The target was a LAGLIDADG homing endonuclease from Bacillaceae.

Target sequence: MTVNHSSVLSVKYFESYFKLVILSRNYDIEKAKEFVVQNFFKGNQMLYGVDTYQSFRSAYSKLLKKEK

Starting nanobody, numbered sequentially along the chain: EVQLVESGGGLVKPGGSLRLSCAASGFTISNFVMAWFRQAPGKEREFVSAIGQGGLTLYADSVKGRFTISRDNAKNSLYLQMNSLRAEDTAVYYCARIIFHRGPYYIRIDAYWGQGTLVTVSS

Predicted complex (target, then binder):
């Protein structure tokens, strides 16, 4: 999975990432969150800046709630 | 009405290539996680590949580097390019629209399935 270093990643990016991790690894959402923190963020929430981390948190929240 | 119609299956020799297509109607594929699954005779349906709303892709370990999932939003179609085919890739391949039902600590996954397209890899 490739990340563009020059741009803030969107809520939709992380929604897709969460869903793909859950689908491919049969994780519940909390295990998928842990996976993203360890494997995408390398255990550092600010690795790609505040706005990218906030997009991640927004995607997590959105997946816990029914939206549309 | 939601429909998924797979095509492109056939008989191919080991090492060969096939491109599967899935024409979707009744919904916009970019709004969903779309996936390919396969079911070999006598086995459970297994995950092959998926593409998310943002275009991120994931693959089963057994097909990484050989298969490529893609979509064409203008044609509302999903594709699976299969290269370096092996006998163990023989299966009925299914296109799926994935639906996630969420709770605080779990997600239940449902799918709308196509009818499937048969891929046979044999000498």
């Amino acid at each position: 999975m490739t990340v563009n270093h020059s741009s803030v990643l969107s809520v939709k990016y992380f929604e897709s990432y969460f869903k793909l991790v859950i689908l491919s690894r049969n994780y519940d959402i909390e295990k998928a969150k842990e996976f993203v923190v360890q494997n995408f963020f390398k255990g550092n929430q600010m690795l790609y800046g505040v706005d990218t981390y906030q997009s991640f948190r927004s995607a997590y929240s959105k997946l816990l709630k029914k939206e549309k | 009405e939601v429909q998924l119609v797979e095509s492109g299956g056939g008989l191919v020799k080991p090492g060969g290539s096939l491109r599967l297509s899935c024409a979707a109607s009744g919904f916009t594929i970019s709004n969903f996680v779309m996936a390919w699954f396969r079911q070999a005779p006598g086995k459970e349906r297994e995950f092959v590949s998926a593409i998310g709303q943002g275009g991120l892709t994931l693959y089963a370990d057994s097909v990484k580097g050989r298969f490529t999932i893609s979509r064409d939003n203008a044609k509302n179609s999903l594709y699976l390019q299969m290269n370096s085919l092996r006998a163990e890739d023989t299966a009925v391949y299914y296109c799926a629209r994935i639906i996630f039902h969420r709770g605080p600590y779990y997600i239940r996954i449902d799918a709308y399935w196509g009818q499937g397209t048969l891929v046979t890899v044999s000498s």

However plausible they look, the structures and binding effects here were all computed, not measured.

## Candidate 1: Q53S and R102M

The binder bearing Q53S in CDR2 and R102M in CDR3 was predicted to engage the target less tightly than its parent, meaning the best design so far, here the starting nanobody. The pair shortened a polar side chain and removed a positive charge. Neither design could be placed reliably on the target, so no contact explained the loss.

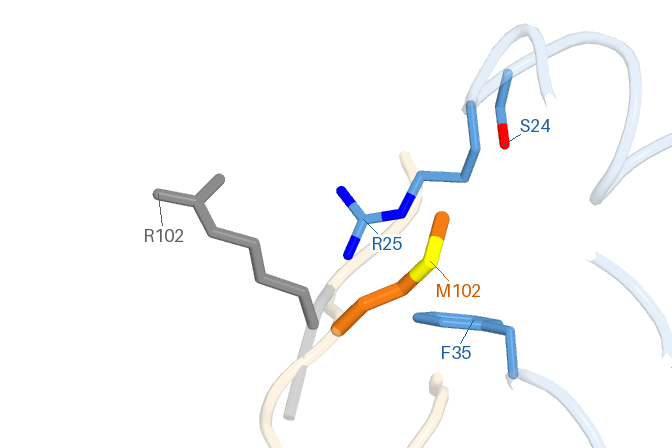
Binder R102M near target S24, R25 and F35, with the parent laid onto the candidate's pose, the old side chain gray, the new one orange and target residues blue. Throughout, dashed lines are the polar contacts of just the one model drawn; the text counts only contacts that most of the models share.

## Candidate 2: L58T

With L58T in CDR2, the computed affinity for the target fell. A hydrophobic leucine had become a smaller, more polar threonine, but without a dependable pose there was no telling what either touched. The parent stayed.

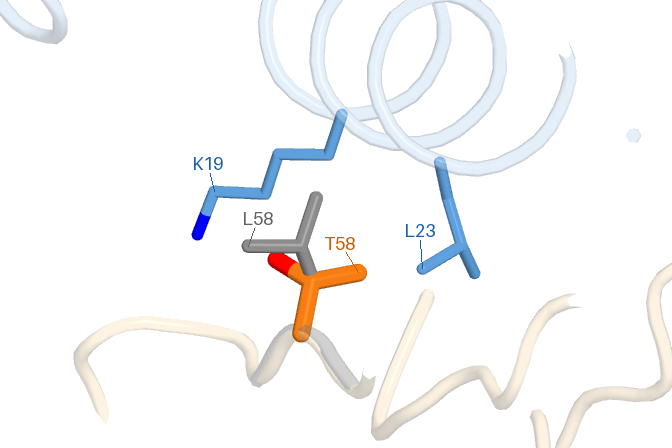
Binder L58T beside target K19 and L23, with the parent overlaid on the candidate's pose.

## Candidate 3: G54I, R102S and I109L

After G54I in CDR2 and R102S and I109L in CDR3, the binder showed a predicted loss in affinity relative to the parent. Its position on the target remained uncertain, and the effects of the three substitutions could not be separated. None was kept.

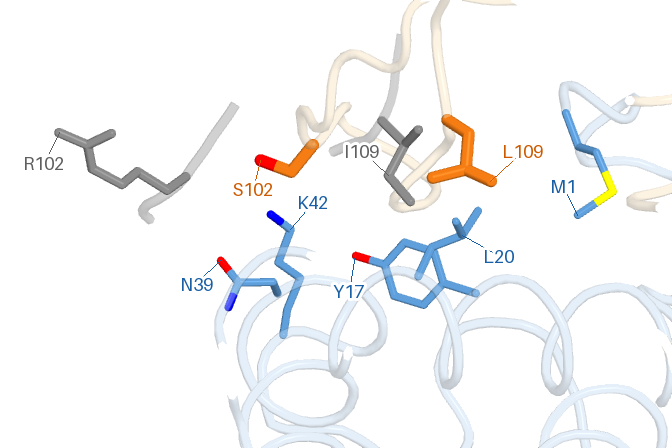
Binder R102S and I109L with target M1, Y17, L20, N39 and K42, the parent superimposed on the candidate's pose.

## Candidate 4: R102W

What R102W did to modelled binding was reduce it. A large aromatic ring replaced the flexible, charged arginine in CDR3, yet no clear binding mode emerged, and the substitution was dropped.

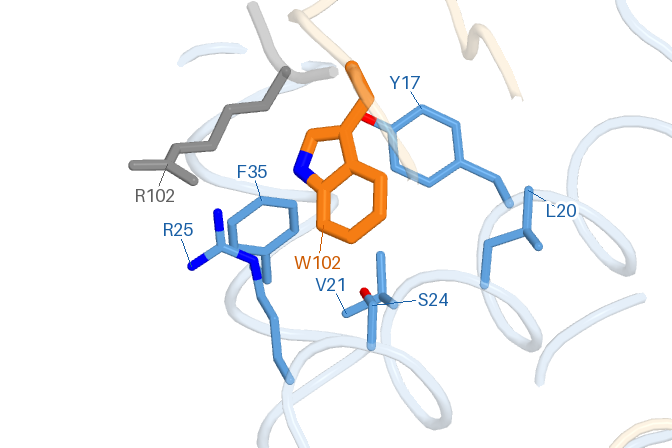
Binder R102W among target Y17, L20, V21, S24, R25 and F35, with the parent laid onto the candidate's pose.

## Candidate 5: Y105T

Upon Y105T, the complex was predicted to form less readily. This CDR3 position kept a hydroxyl group but lost its ring. The poses were too doubtful to say why that mattered, and the tyrosine stayed.

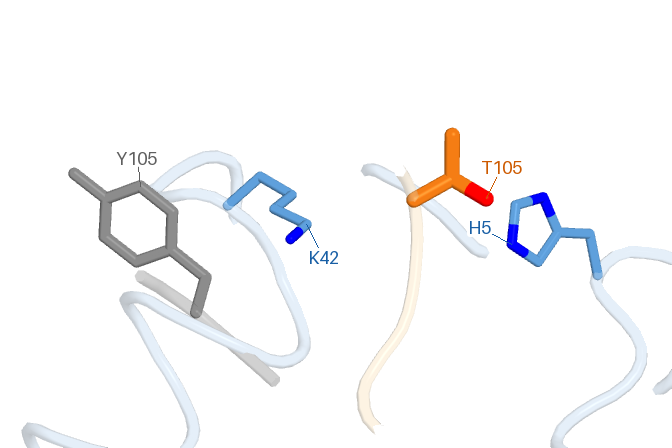
Binder Y105T near target H5 and K42, with the parent overlaid on the candidate's pose.

## Candidate 6: Q53P and R102P

Against the target, the variant with Q53P and R102P performed worse than the parent in the predictions. Proline restricts the backbone and removes its hydrogen-bond donor, so CDR2 or CDR3 may have been constrained unhelpfully, though no trustworthy structure backed that up. Both were discarded.

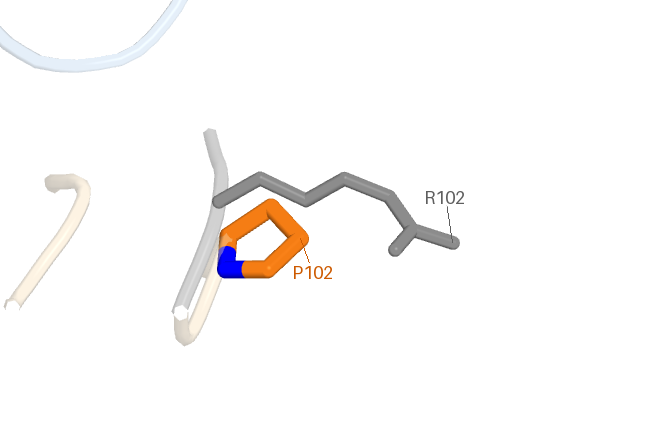
Binder R102P, with the parent laid onto the candidate's pose and no target residue close enough to draw.

## Candidate 7: G52I, F100M and R102P

The binder bearing G52I, F100M and R102P was expected to hold the target less tightly than the parent did. It added bulk in CDR2 while removing a ring and a charge from CDR3. Its placement was unresolved, leaving the cause open, and the parent stood.

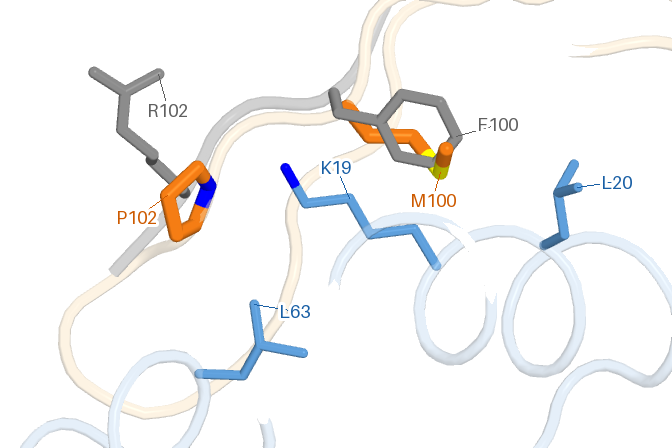
Binder R102P and F100M with target K19, L20 and L63, the parent superimposed on the candidate's pose.

## Candidate 8: F100G and Y105L

With F100G and Y105L, predicted affinity dropped. CDR3 gave up two aromatic side chains and gained a flexible glycine, but there were no credible contacts to compare. Neither substitution went forward.

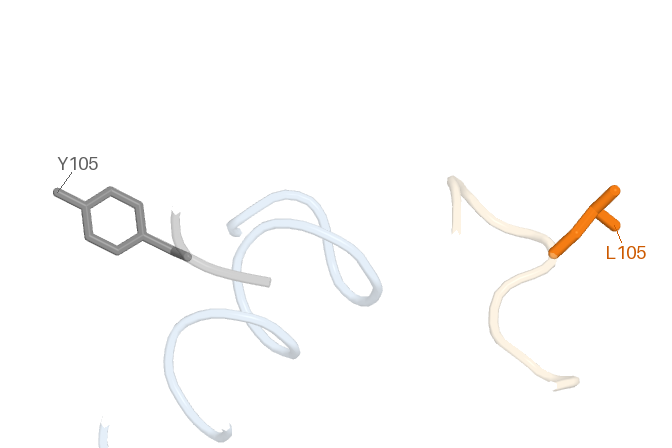
Binder Y105L, with the parent overlaid on the candidate's pose and no target residue within drawing range.

## Candidate 9: A50I and R102Y

After A50I in CDR2 and R102Y in CDR3, the binder showed a loss in computed affinity, again without a settled pose, and the starting design remained the parent. Every candidate replacing binder R102 had fared worse, although only R102W had tested that position alone.

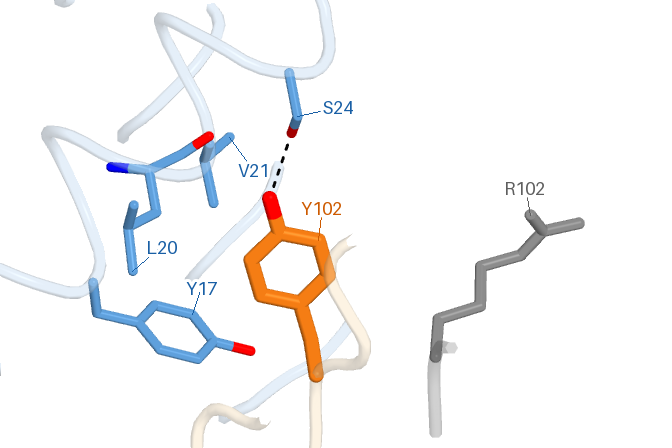
Binder R102Y near target Y17, L20, V21 and S24, with the parent laid onto the candidate's pose.

## Candidate 10: G54I

What G54I alone did to predicted binding was improve it. The nanobody now took up a credible pose, with its new CDR2 isoleucine resting against Y13 and S16 on a target helix. Glycine has no side chain to bury, so a branched hydrocarbon against the tyrosine ring plausibly supplied an anchor.

The same substitution had been part of candidate 3, which suggested that R102S, I109L or both had masked its benefit there. The G54I design became the parent.

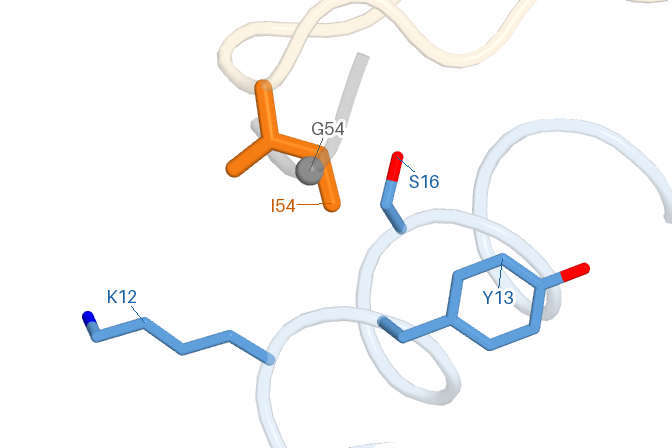
Binder G54I with target K12, Y13 and S16.

## Candidate 11: G52S, L58T and I109L

Upon G52S, L58T and I109L, the modelled complex formed far less readily. In the parent, binder G52 had grazed target S16 and L20, binder L58 had lain against target Y17, L20 and V21, and binder I109 had met target I22 and L23. The candidate had no reliable pose. Altering two hydrophobic contacts at once may have been too much, but no single substitution could be blamed, and all were set aside.

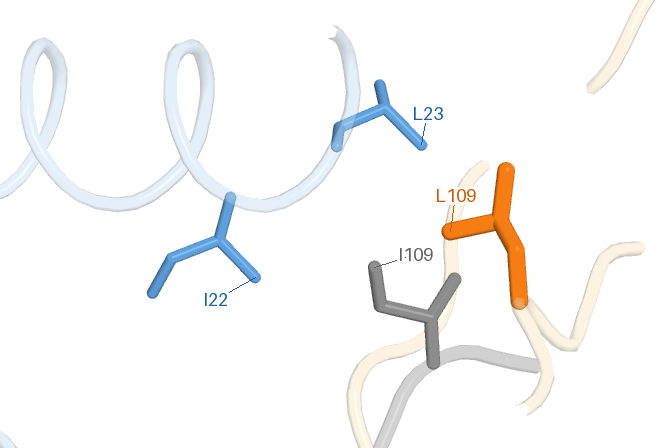
Binder I109L beside target I22 and L23, with the candidate laid onto the parent's pose.

## Candidate 12: G52S, L58T and I107V

The variant with G52S, L58T and I107V was predicted to perform far worse against the target than the parent. Alongside the same two CDR2 changes, it trimmed a carbon from binder I107, which had reached from CDR3 to target L63. The pose again became uncertain. The shared CDR2 pair might have been responsible, but each candidate had also altered an interface isoleucine. The parent was retained.

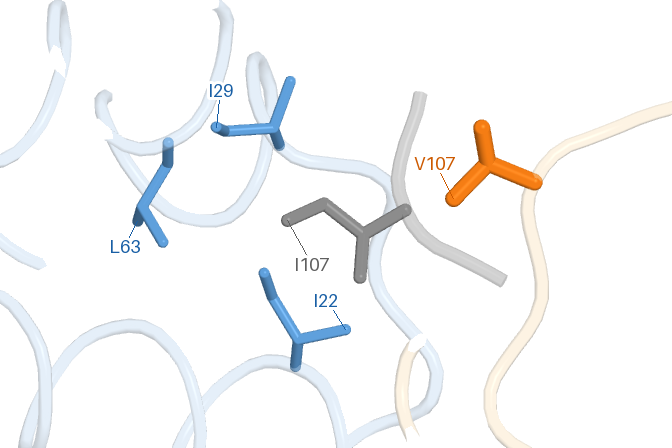
Binder I107V with target I22, I29 and L63, the candidate overlaid on the parent's pose.

## Candidate 13: L58T, Y106T and A111Y

The binder bearing L58T, Y106T and A111Y was predicted to engage the target more tightly than the parent. In CDR3, A111 had made no consistent contact, whereas the tyrosine reached target L23. Binder position 106 only brushed target L64, before and after. Binder T58 kept target L20 but let go of Y17 and V21.

Elsewhere, binder G103 gained a backbone-to-backbone hydrogen bond with target K65. Binder V33 lost its packing with target L20, binder I109 its packing with target I22, and binder D61 its salt bridge to target R25.

A ring covering target L23 was an appealing explanation, especially as L58T had previously appeared only in losing candidates, but A111Y was never tested alone. All three substitutions went into the new parent.

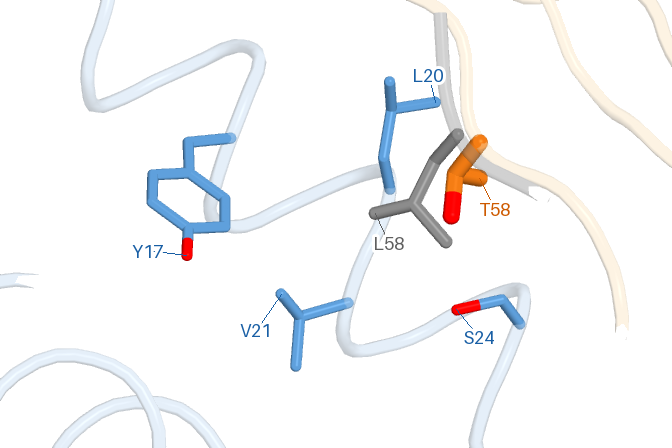
Binder L58T with target Y17, L20, V21 and S24.

## Candidate 14: I98M, F100S and P104A

With I98M, F100S and P104A, all in CDR3, computed affinity fell sharply. Binder I98 had pressed on target L23, binder F100 had lain against target K19, and binder P104 had skimmed target L64 and K65. No dependable pose survived. A phenyl ring can cover the hydrocarbon stem of a lysine as serine cannot, though the added flexibility of the other two substitutions could also have contributed. The parent stayed.

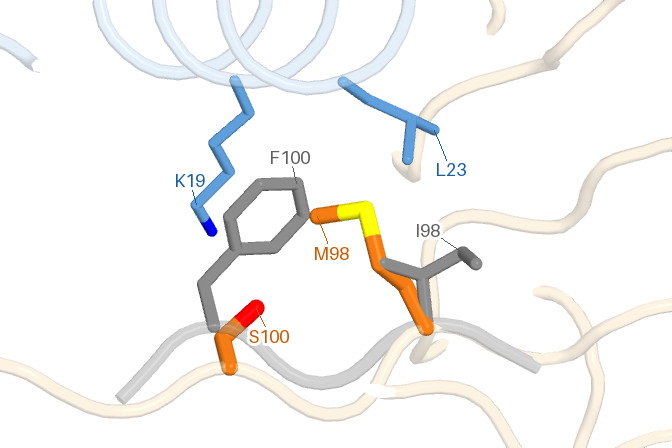
Binder I98M and F100S near target K19 and L23, with the candidate laid onto the parent's pose.

## Candidate 15: L56V

After L56V in CDR2, the binder showed a large predicted loss in affinity. The leucine had spanned target Y13, S16, Y17 and L20, while valine reached only Y13 and L20. Binder V33 regained target L20, binder D61 recovered its salt bridge to target R25, and binder F100 picked up target L23, but these did not compensate.

Both side chains are hydrophobic, so this single substitution pointed to reach and shape: valine was probably too short to fill the space along the helix. Leucine was kept.

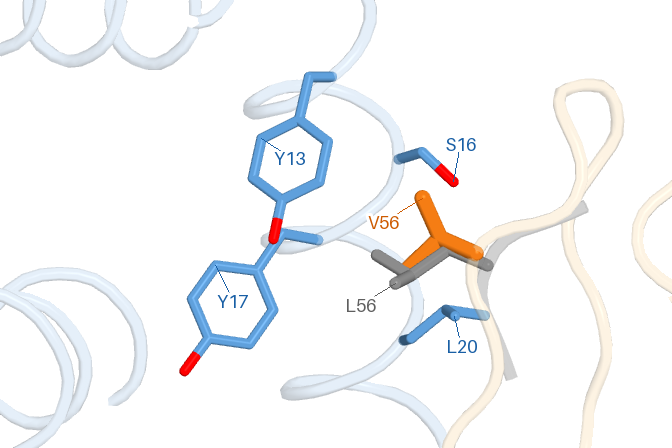
Binder L56V with target Y13, S16, Y17 and L20.

## Candidate 16: G52F and I109A

What G52F and I109A did to modelled binding was reduce it greatly. Binder G52 had sat just within reach of target S16 and L20, where a phenyl ring may not have fitted, and alanine removed most of the side chain that binder I109 had laid on target L23. Crowding, lost packing or both could have left this candidate without a clear pose. It was dropped.

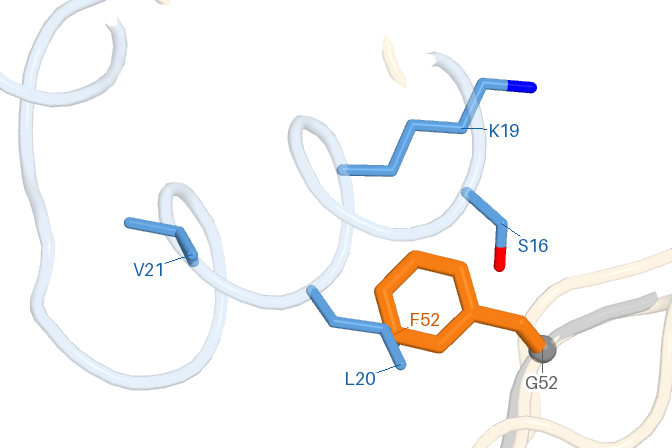
Binder G52F with target S16, K19, L20 and V21, the candidate superimposed on the parent's pose.

## Candidate 17: I109N

Against the target, the I109N variant performed far worse than the parent in the predictions. The CDR3 isoleucine had packed against target L23, whereas asparagine made only glancing contact with target I22 and L23. Binder F100 gained a contact with target L23, to no avail. A polar amide is costly to bury against hydrocarbon that offers no hydrogen bonds, which likely explained the loss. Isoleucine remained.

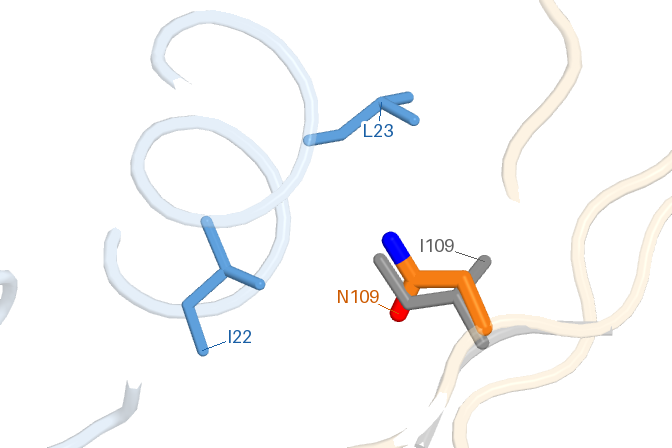
Binder I109N beside target I22 and L23.

## Candidate 18: I54Q, I98R and Y111D

Upon I54Q, I98R and Y111D, the complex was expected to form much less readily. Binder I54 had covered target Y13 and S16, and binder I98 and Y111 had both leaned on target L23. With polar or charged groups at all three sites, the nanobody could no longer be placed with confidence. That fitted a largely hydrophobic interface, although the individual costs were unknown. None was carried forward.

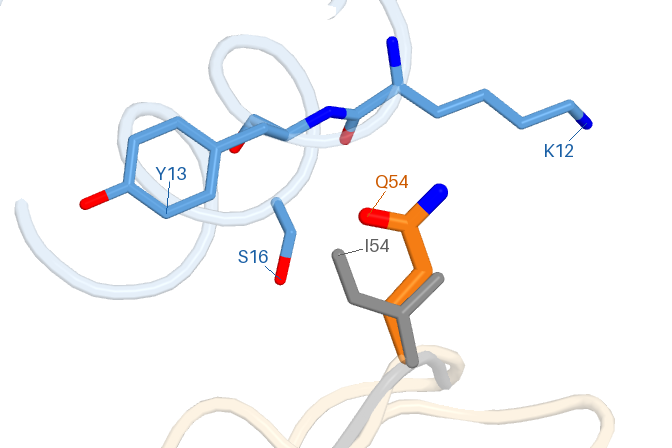
Binder I54Q near target K12, Y13 and S16, with the candidate laid onto the parent's pose.

## Candidate 19: G52S and P104D

The binder bearing G52S and P104D was predicted to engage the target more tightly than the parent. Where binder G52 had only grazed target S16 and L20, serine settled against L20. Binder position 104 stayed peripheral, with proline brushing target L64 and K65, and aspartate brushing L64 and K66.

Nearby, binder G103 lost its backbone hydrogen bond with target K65, while binder R102 gained a hydrogen bond to that residue's backbone and a backbone-to-backbone one with target E67. Binder F100 also added packing against target L23.

Serine may have filled a small gap, and aspartate may have freed the loop or suited the target's nearby lysines, though no salt bridge appeared. Neither was tested alone, and G52S had featured in two heavy losses, so context seemed to matter. Both were kept.

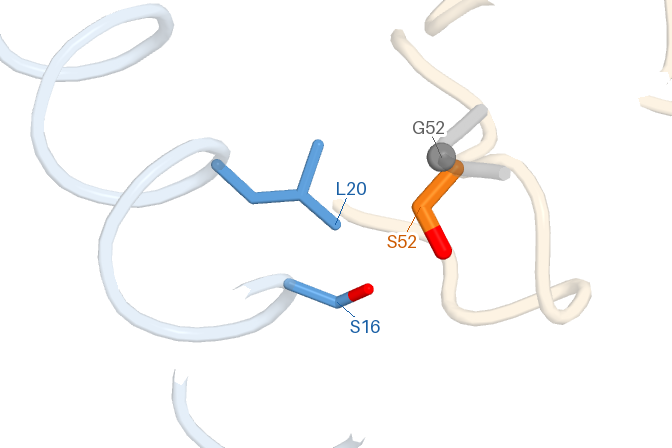
Binder G52S with target S16 and L20.

## What the target wanted

Candidate 19 was the best design overall, carrying G52S, G54I, L58T, P104D, Y106T and A111Y. Its predicted binding was far better than that of the starting nanobody, and its interface was modelled with moderate confidence.

Final sequence: EVQLVESGGGLVKPGGSLRLSCAASGFTISNFVMAWFRQAPGKEREFVSAISQIGLTTYADSVKGRFTISRDNAKNSLYLQMNSLRAEDTAVYYCARIIFHRGDYTIRIDYYWGQGTLVTVSS

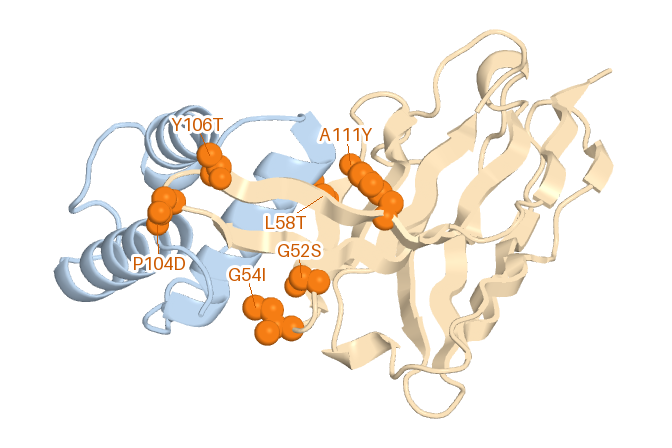
The whole final complex, with the target pale blue, the binder pale orange and the side chains that differ from the start as orange spheres.

The predictions favored hydrophobic cover along the target's helical surface from K12 to S24. In CDR2, that meant isoleucine at 54 against target K12, Y13 and S16, and a leucine at 56 long enough to span target M1, Y13, S16 and Y17. The small binder residues S52 and T58 both met target L20, though each succeeded only in combination with other changes.

Target L23 was the hub, surrounded by aliphatic and aromatic binder side chains: framework F47, and I98, F100, I109 and Y111 of CDR3. Binder F100 also covered target K19, and binder I107 lay against target I29 and L63. Toward the target's C-terminus, the favored design used hydrogen bonds to the backbone, from binder R102 to target K62, K65 and E67, and from binder Y105 to target L64.

The predictions most clearly disfavored shortening binder L56 and making binder I109 polar. More tentatively, since the evidence came from combined substitutions or uncertain poses, they argued against bulk at binder position 52, replacing binder F100, R102 or Y105, and putting charged side chains against target L23. What they favored was a close-fitting nonpolar surface on the helix, with hydrogen bonds at its edge.